The binder was set against the part of HypA, a hydrogenase maturation factor from Bacillota, where a helix and the loop after it lie alongside the C-terminal strand.

Target sequence: MHELAIMQSVVNVCEREAKSRGFRRVESITLSVGAVSGIVPECLYDFFPTAAKGSVAEGARLVTHTIPASIDCPDCGYSGEISGTECPRCGGWGYKLRQGREFYIESLEVE

Starting 71-residue minibinder: EKRIIIMIPMNKDKKDKTSEKIKEFLEEKNIEYDDILIVEGKNAILILFFENSDDAKEVLEFIREILEELQ

Predicted starting complex, target first:
Amino acid sequence: MHELAIMQSVVNVCEREAKSRGFRRVESITLSVGAVSGIVPECLYDFFPTAAKGSVAEGARLVTHTIPASIDCPDCGYSGEISGTECPRCGGWGYKLRQGREFYIESLEVE
Amino acid sequence: EKRIIIMIPMNKDKKDKTSEKIKEFLEEKNIEYDDILIVEGKNAILILFFENSDDAKEVLEFIREILEELQ
């Protein structure tokens, strides 16, 4: 996955919303990023300035909020966070991921 | 003038109940807002506009609690 392409998509949303809503500048962007989404926030920070250059989002503060990975395990009844690949109560793999794969723009601060 | 735009994806099946709870919260707290939109596509997206950043943060925290409960 190309992190630059991800940030270009975020900037494209900012440009579209600016055109639709009549704001001229994005001061900050808050992203929600799932812990097991495969997206590393540090890489987003690295590529964002390049993607935002010349756009309404240029110079905006980029903030990320991590959505922790959590599961529902039907085998043992565990419901909660997970840091490895196994259910922490029973060691099984048959659980359902409740959250942790998300990626979306949570909010924009605009001017 | 600064504006805060909240853009939260949500379950389409829960859009009416979620919207109702948010409107009740806004009225209870006497929070001014520009608009509440629900844009539907692959997912439903809740969009809210505020002029006050403290109000927007309070509403965002409430929305997160609702979405966790309603899953």
């Amino acid at each position: 996955m190309h992190e630059l392409a991800i940030m270009q998509s975020v900037v494209n949303v900012c440009e579209r919303e600016a055109k639709s809503r009549g704001f001229r500048r994005v001061e900050s962007i808050t992203l929600s990023v799932g812990a097991v989404s495969g997206i590393v926030p540090e890489c987003l920070y690295d590529f964002f300035p390049t993607a935002a250059k010349g756009s309404v989002a240029e110079g905006a503060r980029l903030v990320t909020h991590t959505i922790p990975a959590s599961i529902d395990c039907p085998d043992c009844g565990y419901s909660g966070e997970i840091s490895g690949t196994e259910c922490p109560r029973c060691g099984g793999w048959g659980y359902k991921l409740r959250q942790g794969r998300e990626f979306y723009i949570e909010s924009l601060e605009v001017e | 003038e600064k504006r805060i735009i909240i853009m939260i994806p949500m379950n389409k099946d829960k859009k009416d109940k979620t919207s109702e709870k948010i409107k009740e919260f806004l009225e209870e707290k006497n929070i001014e807002y520009d608009d509440i939109l629900i844009v539907e596509g692959k997912n439903a997206i809740l969009i809210l506009f505020f002029e006050n950043s403290d109000d927007a943060k309070e509403v965002l925290e409430f929305i997160r609690e609702i979405l966790e409960e309603l899953q």

All structures and effects on binding described here were computed, and none was tested experimentally. Each variant mutated the binder and was compared with the working design, the best so far. The starting design had no reliably modelled binding pose.

The first variant, p.Arg3Ala/p.Ile5Ser, ranked worse. It shortened two side chains in the binder's first strand, and the pose remained uncertain.

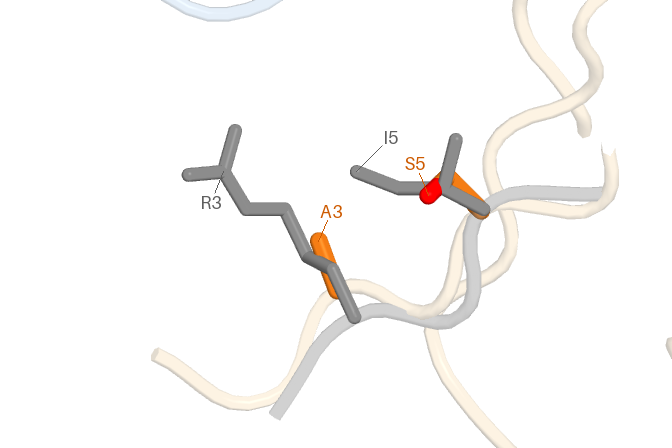
Close-up of p.Arg3Ala/p.Ile5Ser with the old binder overlaid on the new pose, old side chains gray and new ones orange, and no target residue (blue in other close-ups) near enough to draw. Here and below, any dashes link polar atoms that lie close in one sampled model; only those that persist from model to model count as bonds in the text.

With p.Lys2Glu/p.Arg3Lys/p.Pro9Lys, predicted affinity decreased. Rearranging charges around that strand yielded no dependable contacts to interpret.

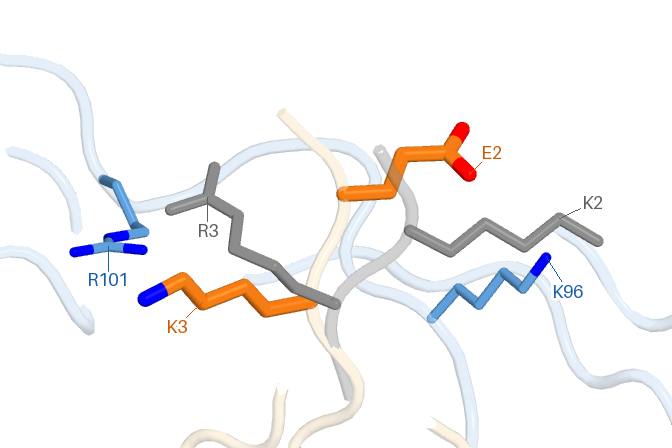
Mutations p.Lys2Glu/p.Arg3Lys with target Lys96 and Arg101, the old binder overlaid on the new pose.

Variant p.Glu1Ile/p.Met7Leu was a poorer predicted binder. Aliphatic residues at the N-terminus and within the first strand left the placement unresolved.

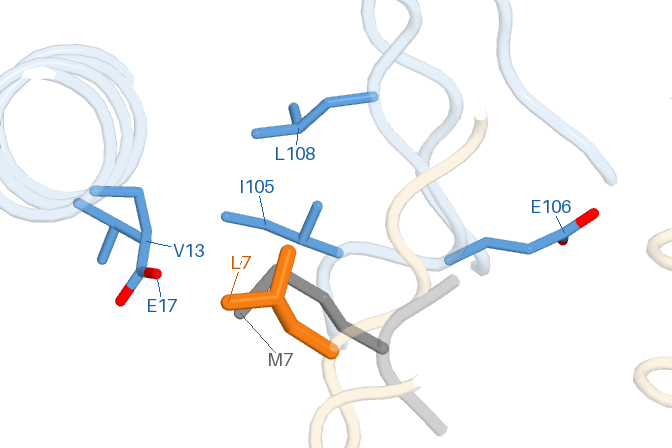
Mutation p.Met7Leu with target Val13, Glu17, Ile105 and Leu108.

By the model, p.Arg3Met/p.Leu60Arg was less likely to bind. Removing a charge from the first strand and adding one to the second helix did not settle the pose.

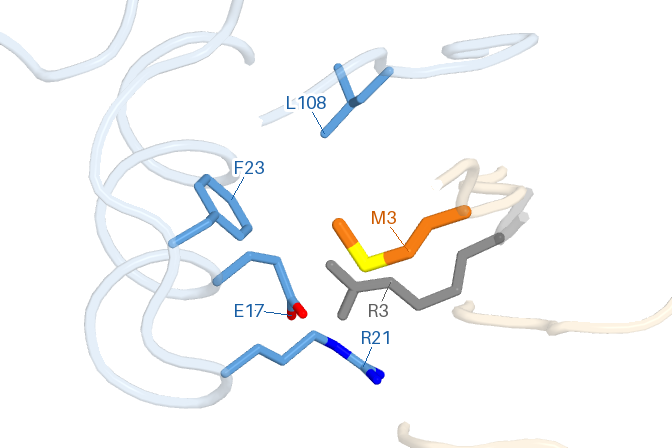
Mutation p.Arg3Met with target Glu17, Arg21, Phe23 and Leu108, the old binder overlaid on the new pose.

Next, p.Arg3Pro/p.Phe49Met/p.Arg64Tyr ranked worse. Proline cannot donate a backbone hydrogen bond, a general liability in strands, but without a credible pose the cause stayed open.

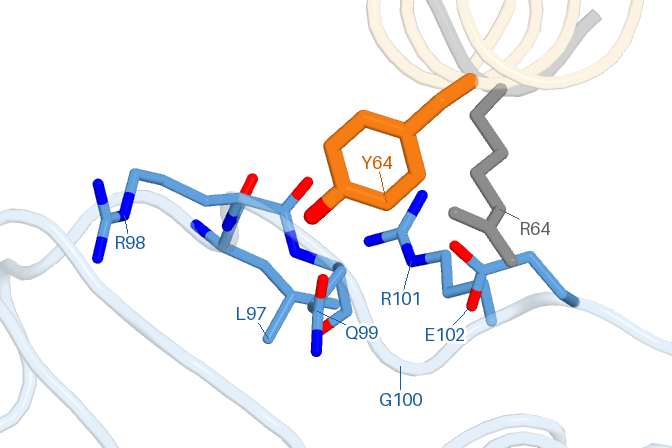
Mutation p.Arg64Tyr with target residues Leu97 to Glu102, the old binder overlaid on the new pose.

With p.Arg3Gly/p.Met7Phe, the modelled interface improved greatly, and this became the working design. A defined pose emerged, with the binder's first strand paired to the target's C-terminal strand: Gly3 made a backbone hydrogen bond to target Val110, and Phe7 another to target Glu106. The Phe7 ring also rested against target Val13, Glu17, Ile105 and Leu108. Glycine may have let the strands approach while the ring covered a largely hydrophobic patch, though neither mutation was tested alone.

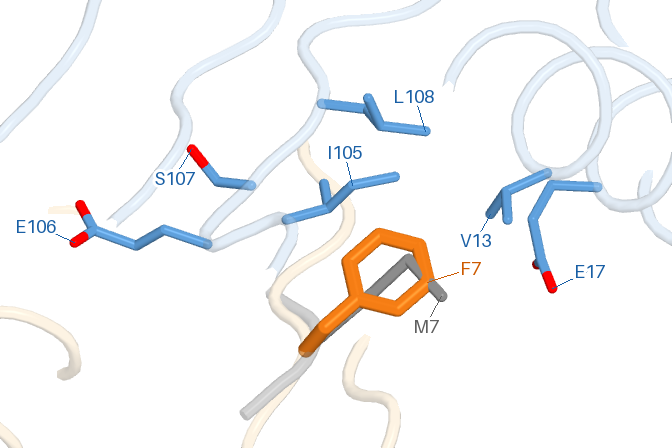
Mutation p.Met7Phe with target Val13, Glu17, Ile105, Glu106 and Leu108.

Variant p.Ile6Leu/p.Ile47Met/p.Phe49Leu was a much poorer predicted binder. Position 6 still only grazed the target. In the third strand, Met47 lay closer against target Glu17, and Leu49 kept the contact with target Arg21. However, binder Lys2 lost target Glu111, and binder Ile5 lost target Arg21 and Val110, suggesting that the first strand had loosened.

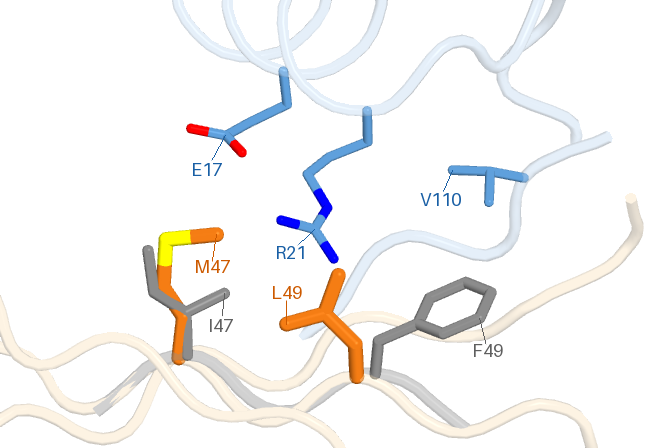
Mutations p.Ile47Met/p.Phe49Leu with target Glu17, Arg21 and Val110.

Predicted affinity decreased with p.Ile6Leu/p.Asn52Asp. Leu6 brushed target Glu106 and Ser107 as isoleucine had, and loop position 52 made no lasting contact either way. Binder Leu60 lost its packing on target Glu106, but the mutated residues' own contacts did not explain the decline.

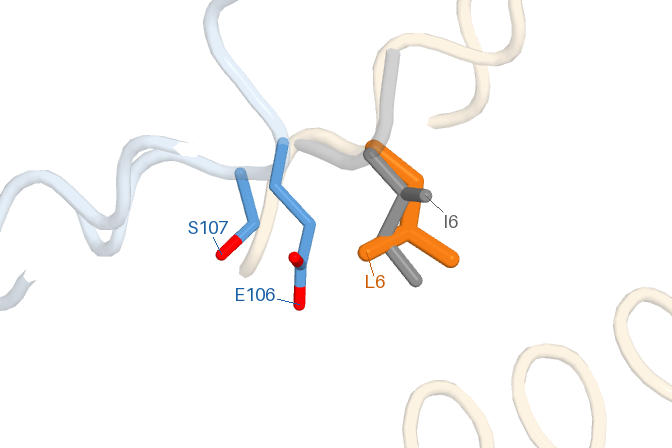
Mutation p.Ile6Leu with target Glu106 and Ser107.

Under p.Phe7Val/p.Leu67Met, the modelled interface deteriorated sharply, and no reliable pose remained. Binder Leu67 had made no persistent target contact, so the likelier cause was valine's inability to span the patch between the target's helix and strand.

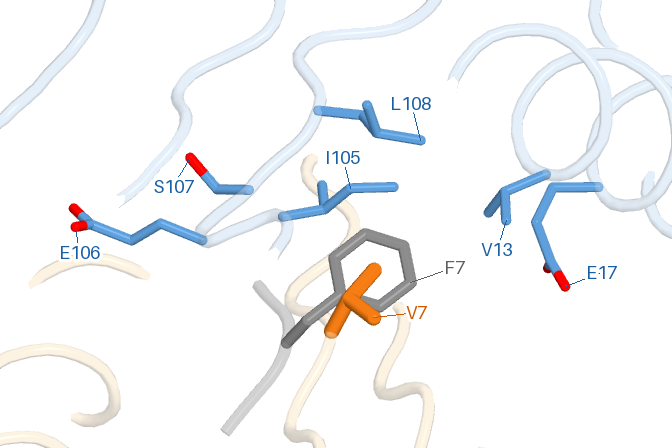
Mutation p.Phe7Val with target Val13, Glu17, Ile105 and Leu108.

Variant p.Lys2Ile/p.Phe49Asn was far less likely to bind, by the model, and its placement became uncertain. Lys2 had lain against target Glu111, and Phe49 against target Arg21. Losing either the lysine beside an acid or the ring beside the arginine could have mattered.

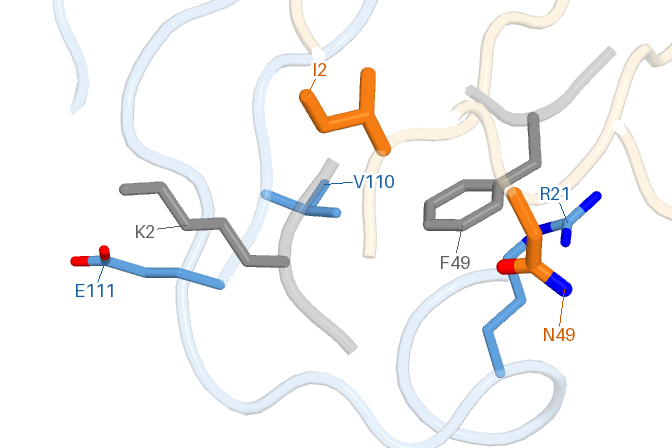
Mutations p.Lys2Ile/p.Phe49Asn with target Arg21, Val110 and Glu111, the variant overlaid on the earlier pose.

Variant p.Ile4Val/p.Glu51Ser/p.Arg64Lys ranked better and was carried forward. Ile4 had packed on target Glu109, whereas Val4 only skimmed target Ser107 to Glu109. Position 51 stayed out of steady contact, and Lys64 gave up the arginine's salt bridge to target Glu106. Binder Ile5 gained packing on target Glu17, perhaps through a small shift of the strand, but the contacts explained the gain poorly.

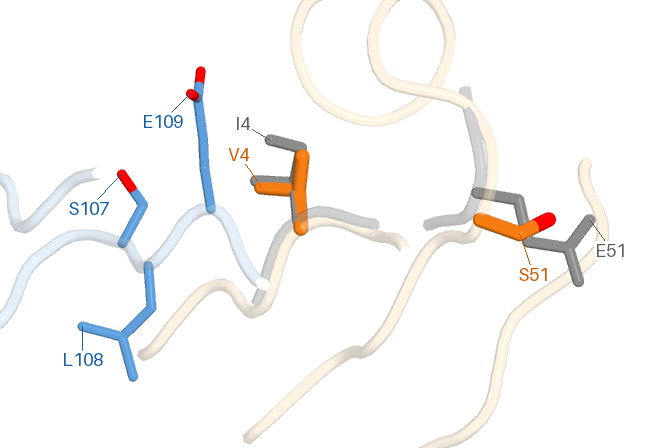
Mutations p.Ile4Val/p.Glu51Ser with target Ser107, Leu108 and Glu109.

With p.Ile45Thr/p.Phe49Leu, predicted affinity decreased steeply. Position 45 had no stable target contact before or after, and Leu49 still met target Arg21. Yet binder Lys2 again lost target Glu111, while binder Ile5 lost target Glu17 and Arg21. Similar losses in both Leu49 variants suggested that the phenylalanine helped hold the first strand in place.

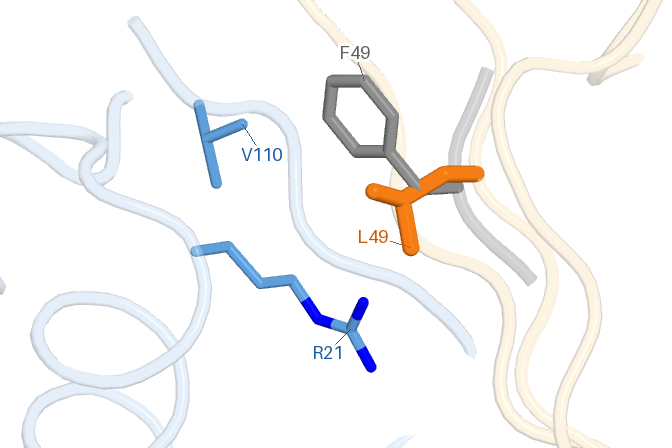
Mutation p.Phe49Leu with target Arg21 and Val110.

Variant p.Glu1Lys/p.Phe7His ranked about the same and was not adopted. Lys1, like the glutamate, hardly reached the target. His7 kept the backbone bond to target Glu106 and the packing on target Ile105, and hydrogen-bonded to target Glu17. That polar bond may have offset the lost contacts with target Val13 and Leu108 and the separation of binder Ile5 from target Glu17.

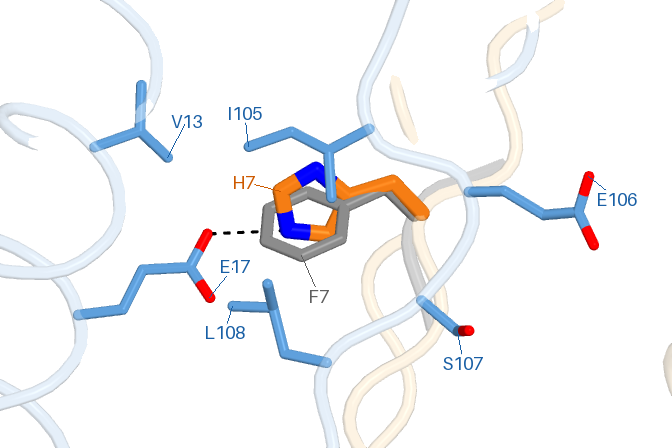
Mutation p.Phe7His with target Val13, Glu17, Ile105, Glu106 and Leu108.

The modelled interface deteriorated severely with p.Gly3Ala/p.Asp35Pro, leaving no trustworthy pose. Even a methyl group might have crowded the backbone pairing of Gly3 with target Val110. Equally, although binder Asp35 had made no steady target contact, proline there could have distorted the second strand.

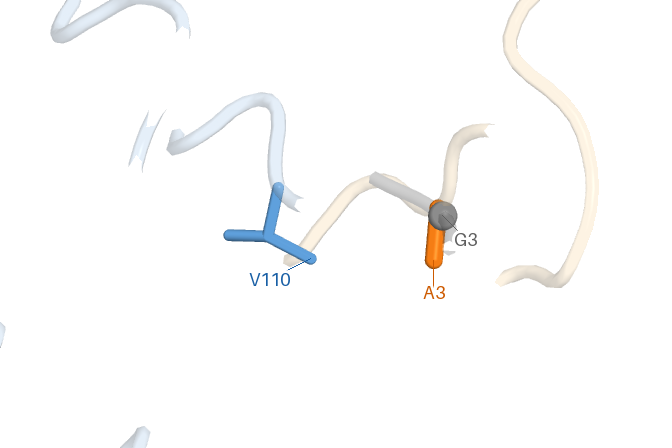
Mutation p.Gly3Ala with target Val110.

Variant p.Phe7Tyr/p.Asp34Asn/p.Gln71Glu was a poorer predicted binder. Tyr7 kept the backbone pairing and hydrogen-bonded to target Glu17, but no longer packed on target Val13. Asn34 lost the aspartate's faint contact with target Arg21, Glu71 lost the glutamine's hydrogen bond to target Gln99, and binder Ile5 left target Phe23. Any of these losses could have contributed.

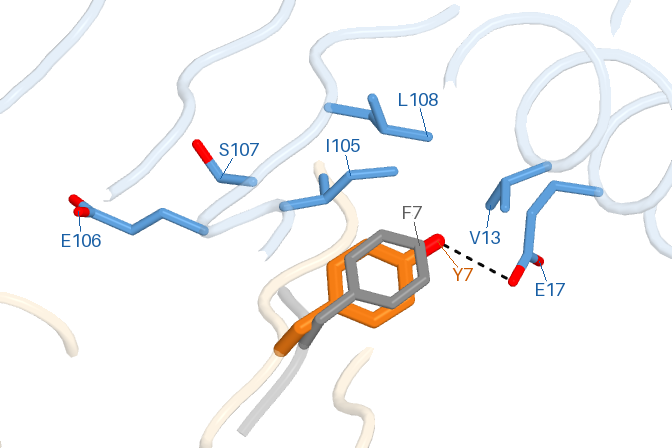
Mutation p.Phe7Tyr with target Val13, Glu17, Ile105, Glu106 and Leu108.

Predicted affinity increased with p.Glu1Met/p.Ile36Lys, which became the working design. Where the glutamate had only skirted the target, Met1 packed on target Arg21 and Phe23. In the second strand, Lys36 replaced an isoleucine lacking steady contact and formed a salt bridge with target Glu17. These additions apparently outweighed the lysine's proximity to the positive target Arg21 and the loss of binder Phe7's packing on target Glu17.

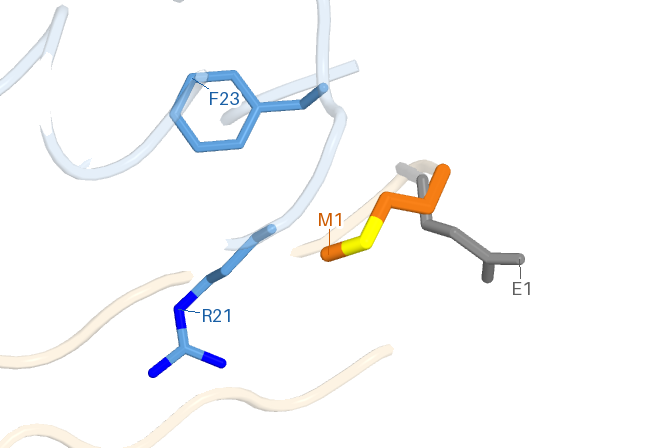
Mutation p.Glu1Met with target Arg21 and Phe23.

By the model, p.Ile5Gln/p.Phe7Trp was much less likely to bind. Gln5 retained the backbone bond and packing with target Leu108 and hydrogen-bonded to target Glu17, but gave up the isoleucine's packing on target Arg21 and Phe23, as did binder Met1. Trp7 kept the phenylalanine's contacts, and binder Asp34 and Phe49 gained packing on target Arg21 and Val110, respectively. A polar residue in the hydrophobic site at position 5 was a plausible cause, though tryptophan's bulk could not be excluded.

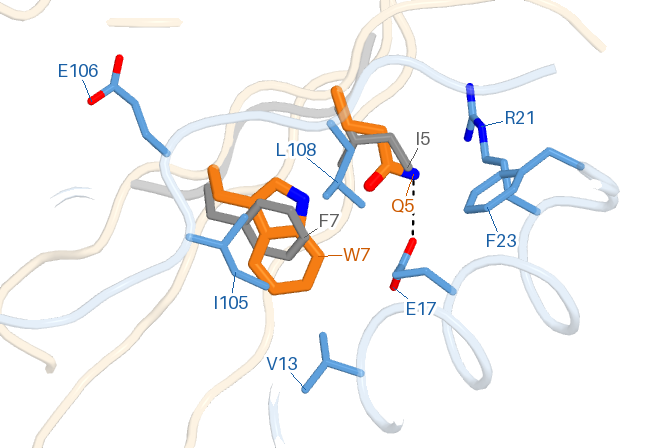
Mutations p.Ile5Gln/p.Phe7Trp with target Val13, Glu17, Arg21, Phe23 and Leu108.

Variant p.Phe7Leu/p.Lys36Ile/p.Ile47Leu ranked far worse. Leu7 held target Ile105 and the backbone bond but lost target Val13 and Leu108, with no polar bond in exchange. Ile36 removed the salt bridge to target Glu17, and binder Ile5 lost target Arg21. New packing by binder Leu47 on target Glu17 and binder Leu60 on target Glu106 evidently did not compensate.

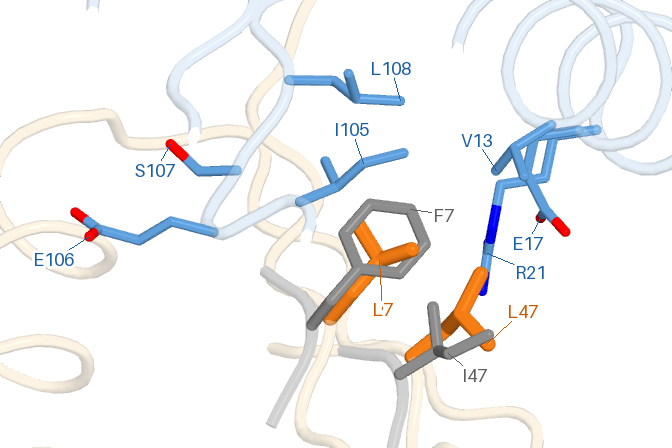
Mutations p.Phe7Leu/p.Ile47Leu with target Val13, Glu17, Arg21, Ile105 and Leu108.

The best design overall carried p.Glu1Met/p.Arg3Gly/p.Ile4Val/p.Met7Phe/p.Ile36Lys/p.Glu51Ser/p.Arg64Lys. It ranked far better than the start and had a confidently modelled interface.

Final sequence: MKGVIIFIPMNKDKKDKTSEKIKEFLEEKNIEYDDKLIVEGKNAILILFFSNSDDAKEVLEFIKEILEELQ

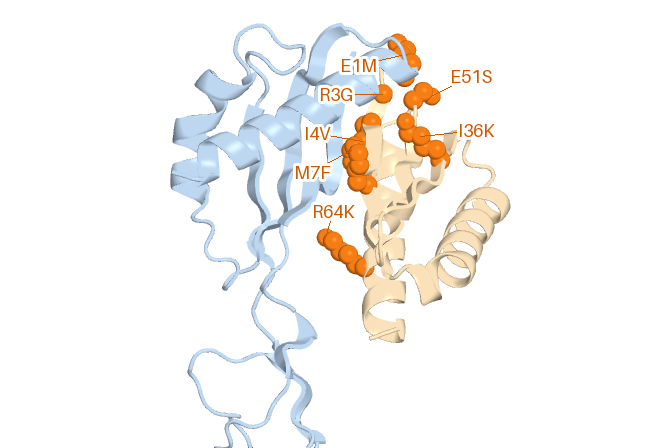
The final complex, with the target pale blue, the binder pale orange and side chains that differ from the start as orange spheres.

The predictions favored a binder strand paired with HypA's C-terminal strand, through backbone bonds from binder positions 3, 5 and 7 to target Val110, Leu108 and Glu106. Every reliably posed design had glycine at 3. Isoleucine suited position 5, among target Glu17, Arg21, Phe23 and Leu108. Position 7 favored a medium-sized ring: phenylalanine covered target Val13, Ile105 and Leu108, and histidine appeared comparable. Binder Met1 on target Arg21 and Phe23, and binder Pro9 on target Tyr104, supplied nonpolar packing at either end.

Along the target helix, the models favored an aromatic residue at binder position 49 against target Arg21, together with complementary charges: binder Asp34 bridged to target Arg21 and binder Lys36 to target Glu17. The choices to avoid were side chains at 3, polar residues at 5, aliphatic residues at 7, replacements for Phe49 and prolines newly placed in strands, although each was seen only alongside other mutations.